The target was a MazF family toxin from a Pediococcus toxin-antitoxin system, with the sequence: MKINDIATAFVRYLKFDDGKRRPILIVKVKNEFVLAFKITSKFASKSKSVRKNYFEITQWKKANLKKPSWVNLNAQPLEFPIKMVGKSFGHLSEKDRVSFYEFLKKRY

The starting binder was a nanobody (VHH) of 121 residues: EVQLVESGGGTVQPGGSLRLSCEVSGTISNIIFTGWDRQAPGKQRELVATITSDGSTIYADSVKGRFAISRDKDKNTVYLEMNNLKPEDTAVYYCDVDRTDPRTNRLKRSWGQGTQVTVSS

Modelled complex:
């Protein structure tokens, strides 16, 4: 499992006893945890201020995502125990990796 | 807090080479990326190269094949080897780190003071 890999992770919601597997973008790998941002396809319903911190994965098909997708940078990266992370199923394209790091650096 | 000290800048002729160094000190355990950005007069700061905590490298298209980023973990130092320099590479080069706050996981970025690289025509 590598940085810029896309995997699913089990995400437990506070109001539900069931969790759902969601795509995550891995940004650091530790022995027992990964740090990752959530990936979402729900962009158009967000406010303008929220959307400005969504990074568009322009080559989402090359990343093996099923839908147009964005990385949500409004929140800090989350820690996911490795046992709750599925196998990596995709990775950002080279173009999207460059754009992602440019996007991160411009946020400050 | 982290501190970043860049060195190795200077003036070279087109086609020349320089090696920039960035010594990173302080609280380094939560660093995600270390890299180099540059800013030419009147231009926006732009990515040059980044090395991740697992050793993956990312380069801007304008420097691919000419620049190489590397890391010496024992010295907490990141290097940028710049070859075949062009006048458009003239800029202040900043070492930067992206890290998390260990208590909140908030992303933070720190910059060095920068080192001038001038490629004379």
């Amino acid at each position: 499992m590598k940085i810029n890999d896309i995997a699913t992770a089990f995400v437990r919601y506070l109001k539900f006893d069931d969790g759902k597997r969601r795509p995550i973008l891995i940004v650091k790998v530790k022995n027992e945890f990964v740090l990752a941002f959530k990936i979402t396809s729900k962009f158009a319903s967000k406010s303008k201020s929220v959307r400005k911190n969504y990074f568009e994965i322009t080559q989402w098909k090359k990343a093996n995502l099923k839908k147009p997708s964005w990385v949500n940078l409004n929140a800090q990266p989350l820690e996911f125990p490795i046992k709750m992370v599925g196998k990596s199923f995709g990775h950002l394209s080279e173009k999207d990796r460059v754009s992602f790091y440019e996007f991160l650096k411009k946020r400050y | 807090e982290v501190q970043l000290v860049e060195s190795g800048g200077g003036t070279v002729q087109p086609g020349g080479s320089l090696r920039l160094s960035c010594e990173v000190s302080g609280t380094i355990s939560n660093i995600i990326f270390t890299g180099w950005d540059r800013q030419a007069p009147g231009k926006q700061r732009e990515l040059v190269a980044t090395i991740t905590s697992d050793g993956s490298t990312i380069y801007a298209d304008s420097v691919k094949g000419r620049f190489a980023i590397s890391r010496d973990k024992d010295k907490n130092t990141v290097y940028l080897e710049m070859n075949n320099l062009k006048p458009e590479d003239t800029a202040v080069y900043y070492c930067d780190v992206d890290r998390t706050d260990p208590r909140t996981n908030r992303l933070k970025r720190s910059w060095g003071q920068g080192t001038q690289v001038t490629v004379s025509s």

The site combined a helical face of the target, bearing E94, R97, V98, Y101, E102, L104 and K105, with nearby strand and loop residues. The nanobody's first binding loop, CDR1, lay against target V27, K28, Y101 and L104. CDR2 met target I3, V98 and Y101, while CDR3 reached target Q76, P77, K105 and Y108. Framework residues also touched the helical face. Positions are numbered sequentially along each chain, without an antibody numbering scheme.

All structures and binding changes here were predicted by a computer model, and none was measured. Each candidate was made from, and compared with, the best design so far, called the parent.

The first replacement was T100S in CDR3, where the threonine only grazed target L35 and P77. Predicted affinity was lower, and the candidate could not be placed on the target with confidence. Serine lacks threonine's branching methyl group, which may have helped shape the loop, but such faint contacts offered little explanation.

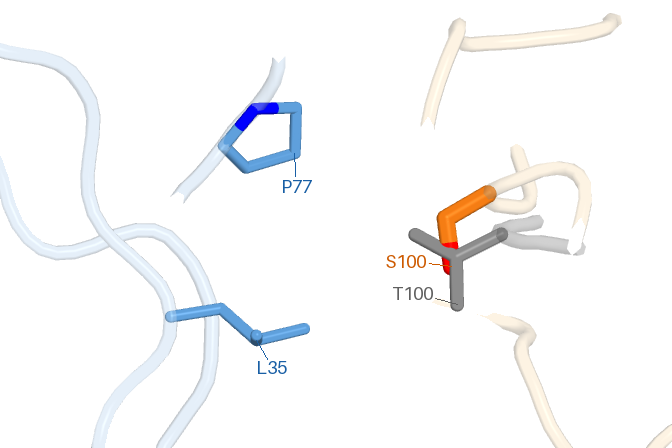
T100S beside target L35 and P77, with the old side chain in gray, the new one in orange and target residues in blue. Dashes in these pictures mark polar contacts in a single prediction; the description keeps to bonds found in a majority of the models.

F33T in CDR1 was paired with N105L in CDR3. The phenylalanine had rested against target Y101 and L104, and the asparagine had brushed target L35, Q76, P77 and E79. This candidate was a poorer predicted binder, with no reliable binding geometry. Removing an aromatic ring from a hydrophobic patch was a plausible cause, although the two replacements could not be judged separately.

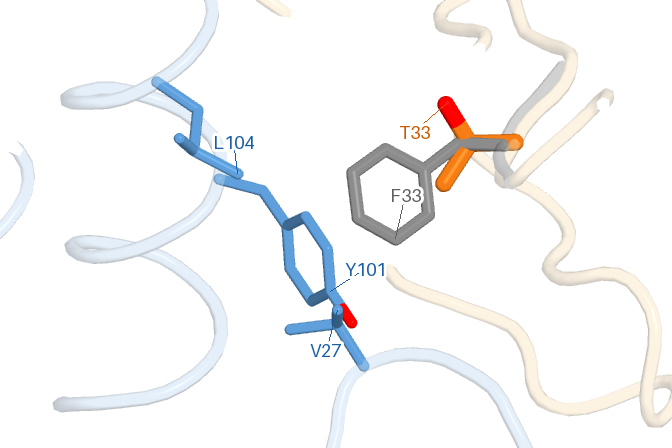
F33T, laid onto the parent's pose, with target V27, Y101 and L104.

I58Y exchanged a CDR2 isoleucine that packed against target V98 and Y101 for a large aromatic residue. Predicted affinity was lower, and the modelled complex was uncertain. The space against the helix may have suited a compact, branched side chain better than a long, rigid one.

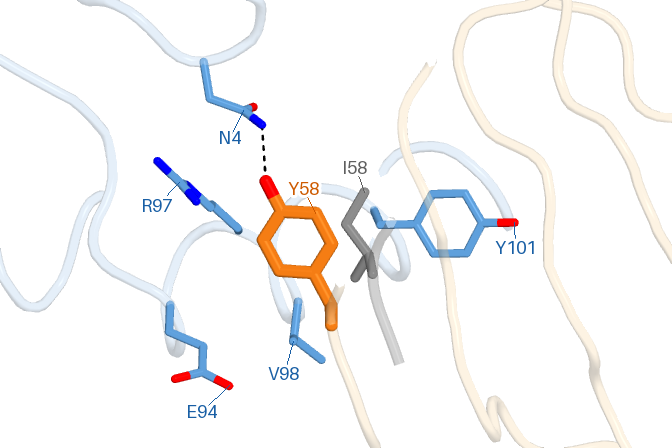
I58Y with target N4, E94, R97, V98 and Y101.

R109V altered a CDR3 arginine that lay against target K105 and Y108 and hydrogen-bonded to the backbone of K105, although this put two positive charges close together. The result was a poorer predicted binder whose position on the target was unresolved. Valine would remove the repulsion, but the arginine's reach and hydrogen bonding were probably worth more.

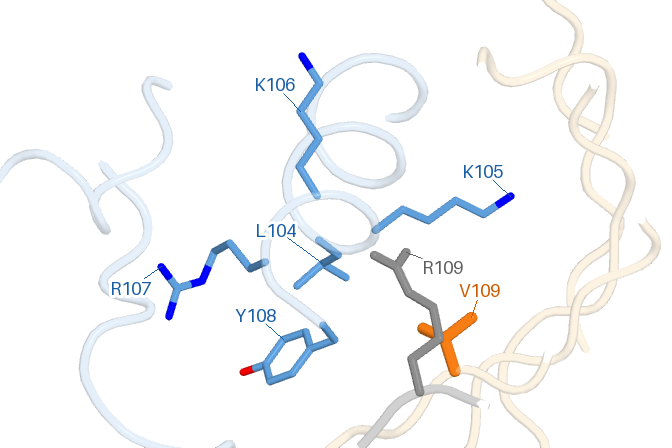
R109V with target L104, K105, K106, R107 and Y108.

In CDR1, I31E put an acidic residue in place of an isoleucine whose backbone hydrogen-bonded to target K28. Predicted affinity was much higher, and this candidate became the parent. The backbone bond remained, and contacts appeared elsewhere: binder L47 packed against target Y101, while binder S56 hydrogen-bonded to target R97 and binder I58 packed against that same arginine. A negative charge probably suited the neighborhood of the lysine better than a hydrocarbon did. No salt bridge to it was evident, however, so the gain may have reflected better seating of the whole nanobody.

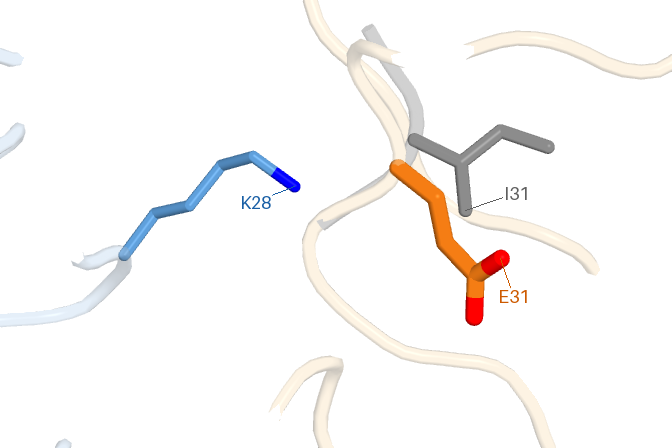
I31E beside target K28.

The next candidate combined F33Y with T52N in CDR2. The phenylalanine now contacted target Y101, L104 and K105, and the threonine packed against target I3. It was a far poorer predicted binder and had no dependable pose. Both replacements added polarity at largely hydrophobic contacts, where burying a hydroxyl or amide without a partner is costly. Either or both could have been responsible.

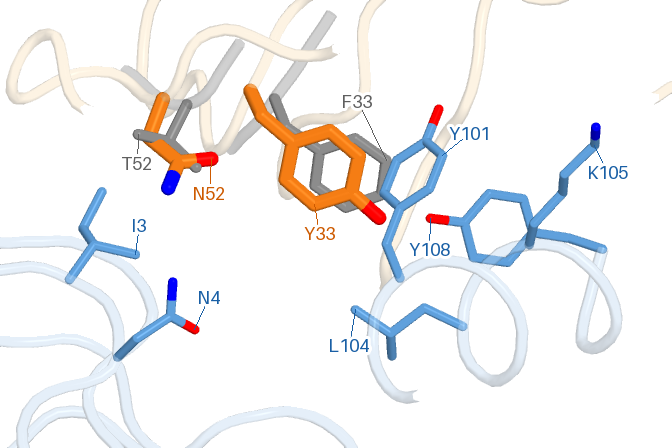
F33Y and T52N with target I3, N4, Y101, L104, K105 and Y108.

T100S was then tested in the parent carrying E31, where the threonine still made only glancing contact with target L35 and P77. Predicted affinity was lower. The serine kept a faint contact with target L35 alone, and binder S56 lost its hydrogen bond to target R97. The same outcome in two backgrounds suggested that the threonine helped to position CDR3.

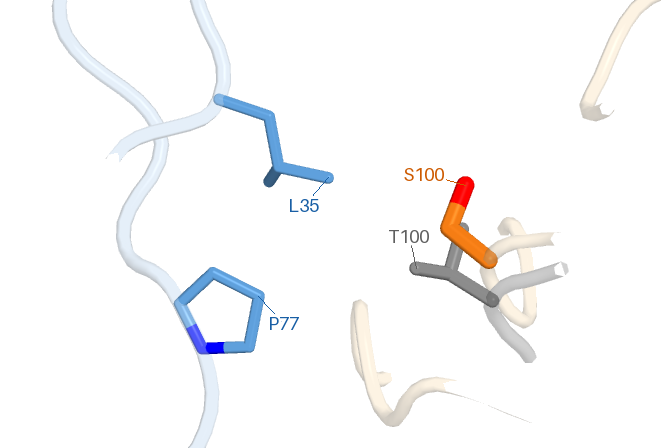
T100S in the E31 background, with target L35 and P77.

E31D and D98V were introduced together. The glutamate bonded to target K28 through its backbone, and the aspartate, in CDR3, packed against and hydrogen-bonded to target Y108. The pair gave a better predicted binder, which became the parent. Binder D31 kept the backbone bond and added a salt bridge to target K28, whereas binder V98 made no persistent contact. The shorter acid may have placed its charge better, and the valine may have spared a carboxylate the cost of partial burial. Their individual contributions remained unknown.

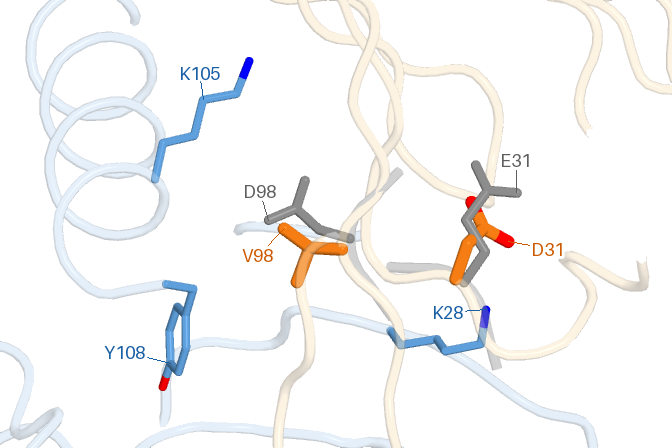
E31D and D98V with target K28, K105 and Y108.

S56D placed a negative charge on the CDR2 residue that hydrogen-bonded to target R97. Predicted affinity was essentially unchanged, and the parent was kept. The aspartate formed a salt bridge with the arginine, and binder T100 packed against target L35. However, binder T57 lost its backbone hydrogen bond to target R97, and binder N105 lost its packing against target E79. The gains and losses apparently cancelled.

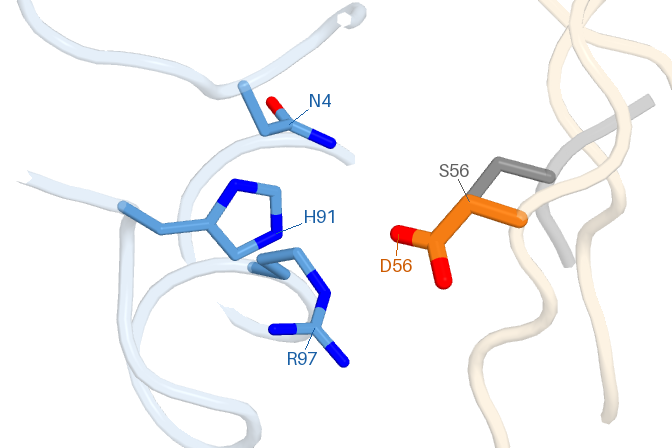
S56D with target N4, H91 and R97.

I32M in CDR1 accompanied N105Q in CDR3, replacing residues that packed against target K28 and E79, respectively. The candidate was about equal to the parent as a predicted binder and was not carried forward. The methionine packed against target V27, the glutamine only skimmed target Q76, P77 and E79, and the salt bridge from binder D31 disappeared. Losing that bridge therefore did not always bring a net penalty.

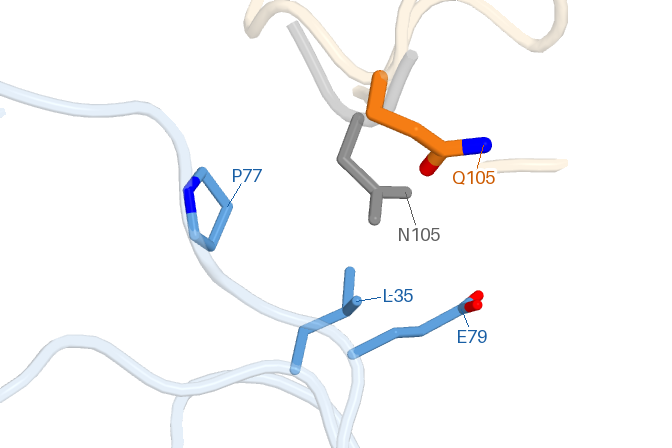
N105Q with target L35, P77 and E79.

Two CDR1 replacements, F33W and G35S, enlarged the ring that met target Y101, L104 and K105 and added a side chain where glycine had scarcely reached K105. Predicted affinity was lower. The tryptophan retained target Y101 and L104, and the serine hydrogen-bonded to target K105. New packing appeared against target V98 and L35, but binder I32 left target K28, and binder S56 and T57 both lost their bonds to target R97. The added bulk, from either residue or both, may have shifted the nanobody.

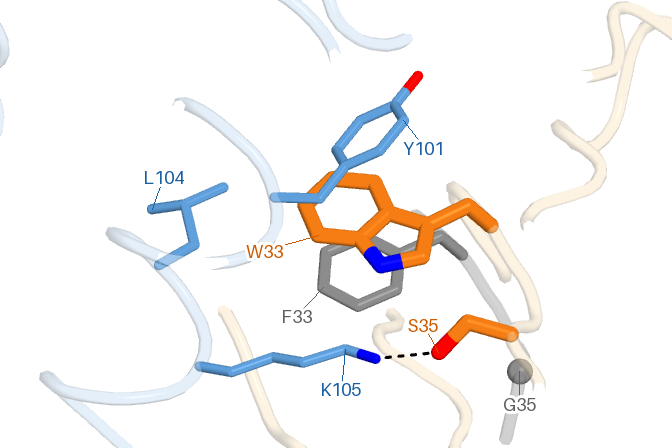
F33W and G35S with target Y101, L104 and K105.

D54Y replaced a CDR2 aspartate that packed against target I3. This made a much poorer predicted binder. The tyrosine reached both I3 and I6 of the target, and binder N105 gained contact with target L35. Meanwhile, binder D31 lost its salt bridge to target K28, binder I32 lost its packing there, and binder S56 lost its bond to target R97. The ring may have displaced the neighboring loops, and removing a negative charge could also have hurt against this basic target.

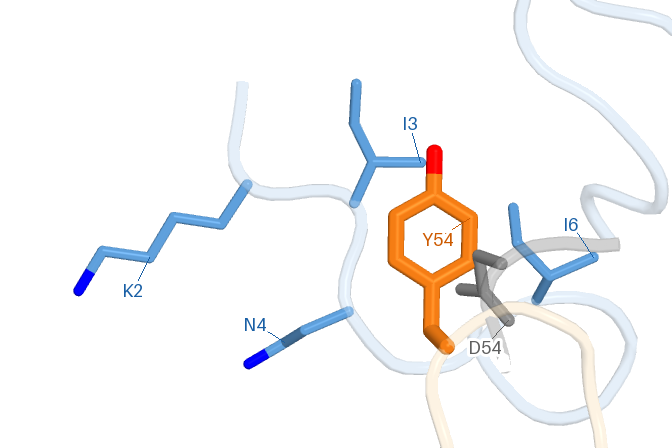
D54Y with target K2, I3, N4 and I6.

At the adjacent position, S53V changed a serine in light contact with target I3 and K28. Predicted affinity was lower. The valine only grazed target I3, and both the binder D31 salt bridge and the binder S56 hydrogen bond were lost. A small hydroxyl side chain probably fitted beside the lysine better than a branched hydrophobic one.

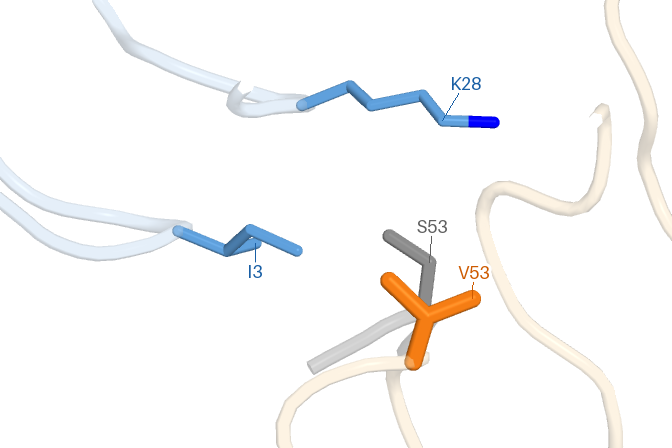
S53V with target I3 and K28.

F33W was next examined alone, again replacing the phenylalanine that lay against target Y101, L104 and K105. The candidate was a poorer predicted binder. Tryptophan kept all three contacts, but binder D31 no longer formed its salt bridge. The larger ring thus carried a cost without G35S, perhaps because it nudged CDR1 while gaining no new partner.

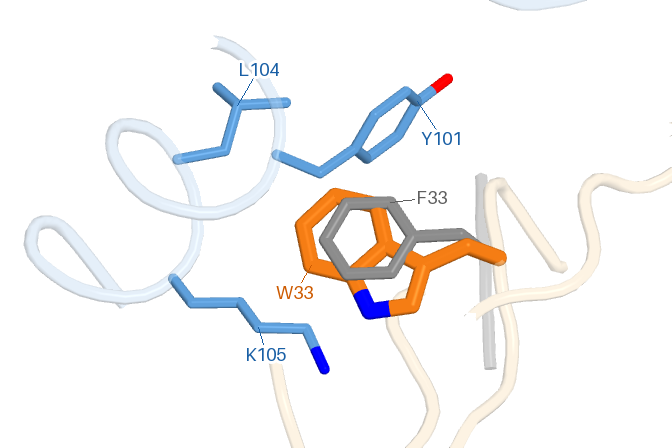
F33W alone, with target Y101, L104 and K105.

S29T added a methyl group to a CDR1 residue whose backbone hydrogen-bonded to target K28. Predicted affinity stayed about the same, so the parent was retained. The bond survived, although binder N105 lost its packing against target E79. A contact made through the main chain would be expected to tolerate such a modest side-chain change.

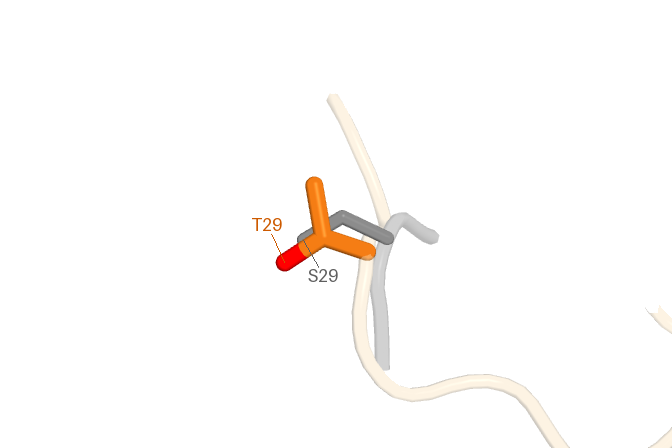
S29T, with no target residue close enough to be drawn.

Another candidate joined F33W to I58M. The phenylalanine had contacted target Y101, L104 and K105, and the isoleucine target R97, V98 and Y101. Predicted affinity was lower. The tryptophan traded target K105 for F100, and the methionine lost target Y101. Packing was gained at target I3 and L35, but the salt bridge and packing at target K28 were lost, as was the bond from binder S56 to target R97. The flexible methionine did not compensate for the larger ring, though its own effect was not isolated.

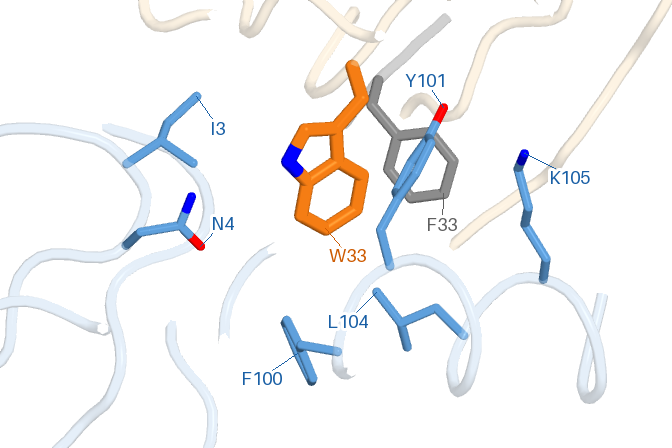
F33W in the candidate also carrying I58M, with target I3, N4, F100, Y101, L104 and K105.

V98L lengthened the binder's CDR3 valine, which had no lasting contact with the target. The result was a better predicted binder, and it became the parent. The leucine packed against target L104 and Y108. Its extra carbon and more distant branch point probably let it reach a hydrophobic surface that valine fell short of, and no other contacts were gained or lost.

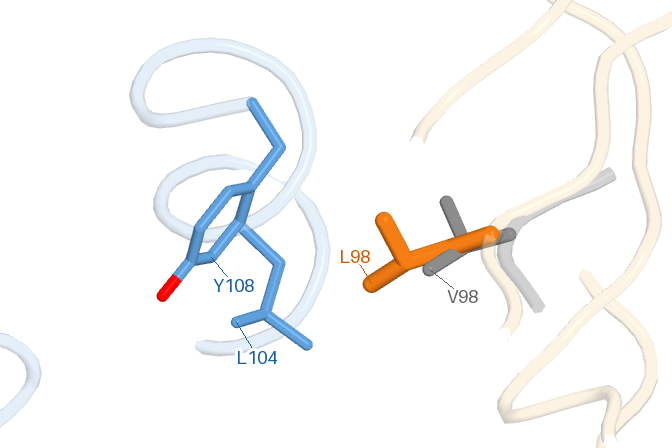
V98L with target L104 and Y108.

R109Y replaced the arginine that now both packed against target K105 and Y108 and hydrogen-bonded to their backbones, still close to the lysine's positive charge. Predicted affinity was lower. The tyrosine kept only the packing against target K105. Binder L47 lost its packing against target Y101 and K105 and binder D31 lost its salt bridge, despite new contacts at target E102, I3 and L35. As with valine, relief from repulsion apparently did not repay the loss of the arginine's hydrogen bonds.

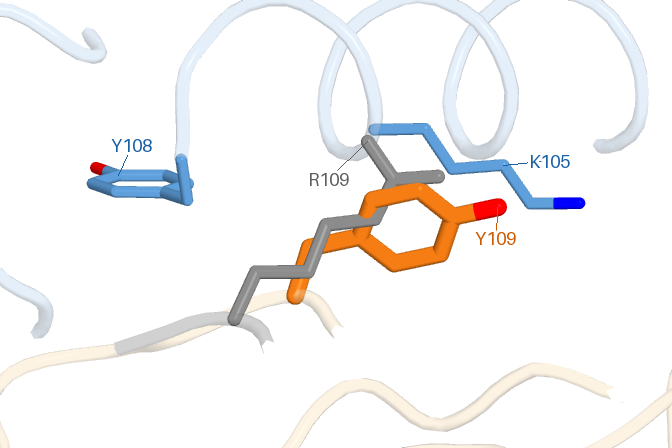
R109Y with target K105 and Y108.

G35D introduced an acid at the glycine that lay just within reach of target K105. It produced a far poorer predicted binder. The aspartate did form a salt bridge with the lysine, and packing at target L35 increased. However, binder D37 stopped packing against target K105, and binder L47 lost its packing against target Y101 and E102. Binder D37 and D96 already paired with this lysine in the parent, so a third carboxylate probably brought crowding and repulsion.

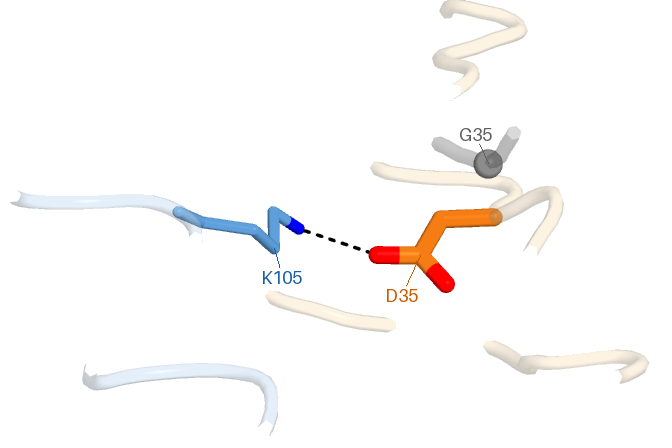
G35D beside target K105.

The best design overall was the V98L candidate, which differed from the start by I31D and D98L. Its modelled interface was confident and its predicted affinity much higher than that of the starting nanobody. Its sequence was: EVQLVESGGGTVQPGGSLRLSCEVSGTISNDIFTGWDRQAPGKQRELVATITSDGSTIYADSVKGRFAISRDKDKNTVYLEMNNLKPEDTAVYYCDVLRTDPRTNRLKRSWGQGTQVTVSS

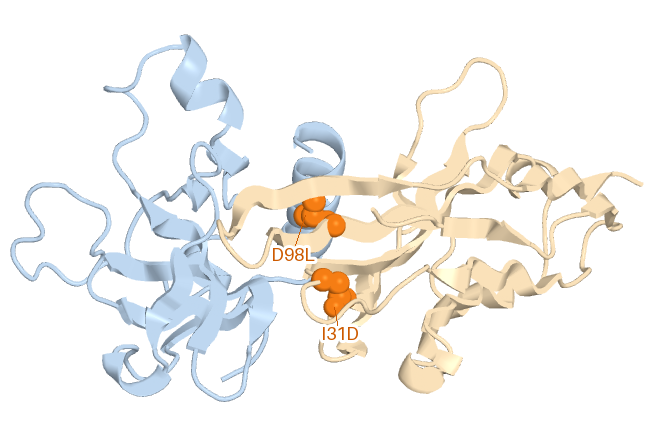
The final complex, with the target in pale blue, the binder in pale orange and the side chains that differ from the start as orange spheres.

The predictions favored a binder that covered the target's hydrophobic surface with closely fitting side chains: phenylalanine at binder position 33 against target Y101 and L104, isoleucine at 58 against target V98 and Y101, and leucine at 98 against target L104 and Y108. Binder L47 and L107 extended this packing but were never varied. Around it, the predictions favored an acid at binder position 31 beside target K28, hydrogen bonds from binder S56 and T57 to target R97, and arginine at 109 to hold the target backbone at K105 and Y108. They also favored keeping binder S53, D54 and T100, and glycine at 35.

The changes to avoid, by the same predictions, were larger rings at binder position 33, tyrosine at 54 or 58, and a further acid at 35 beside the already paired target K105. A new salt bridge or extra packing brought no predicted gain when it came at the expense of established contacts at target K28 or along the helical face.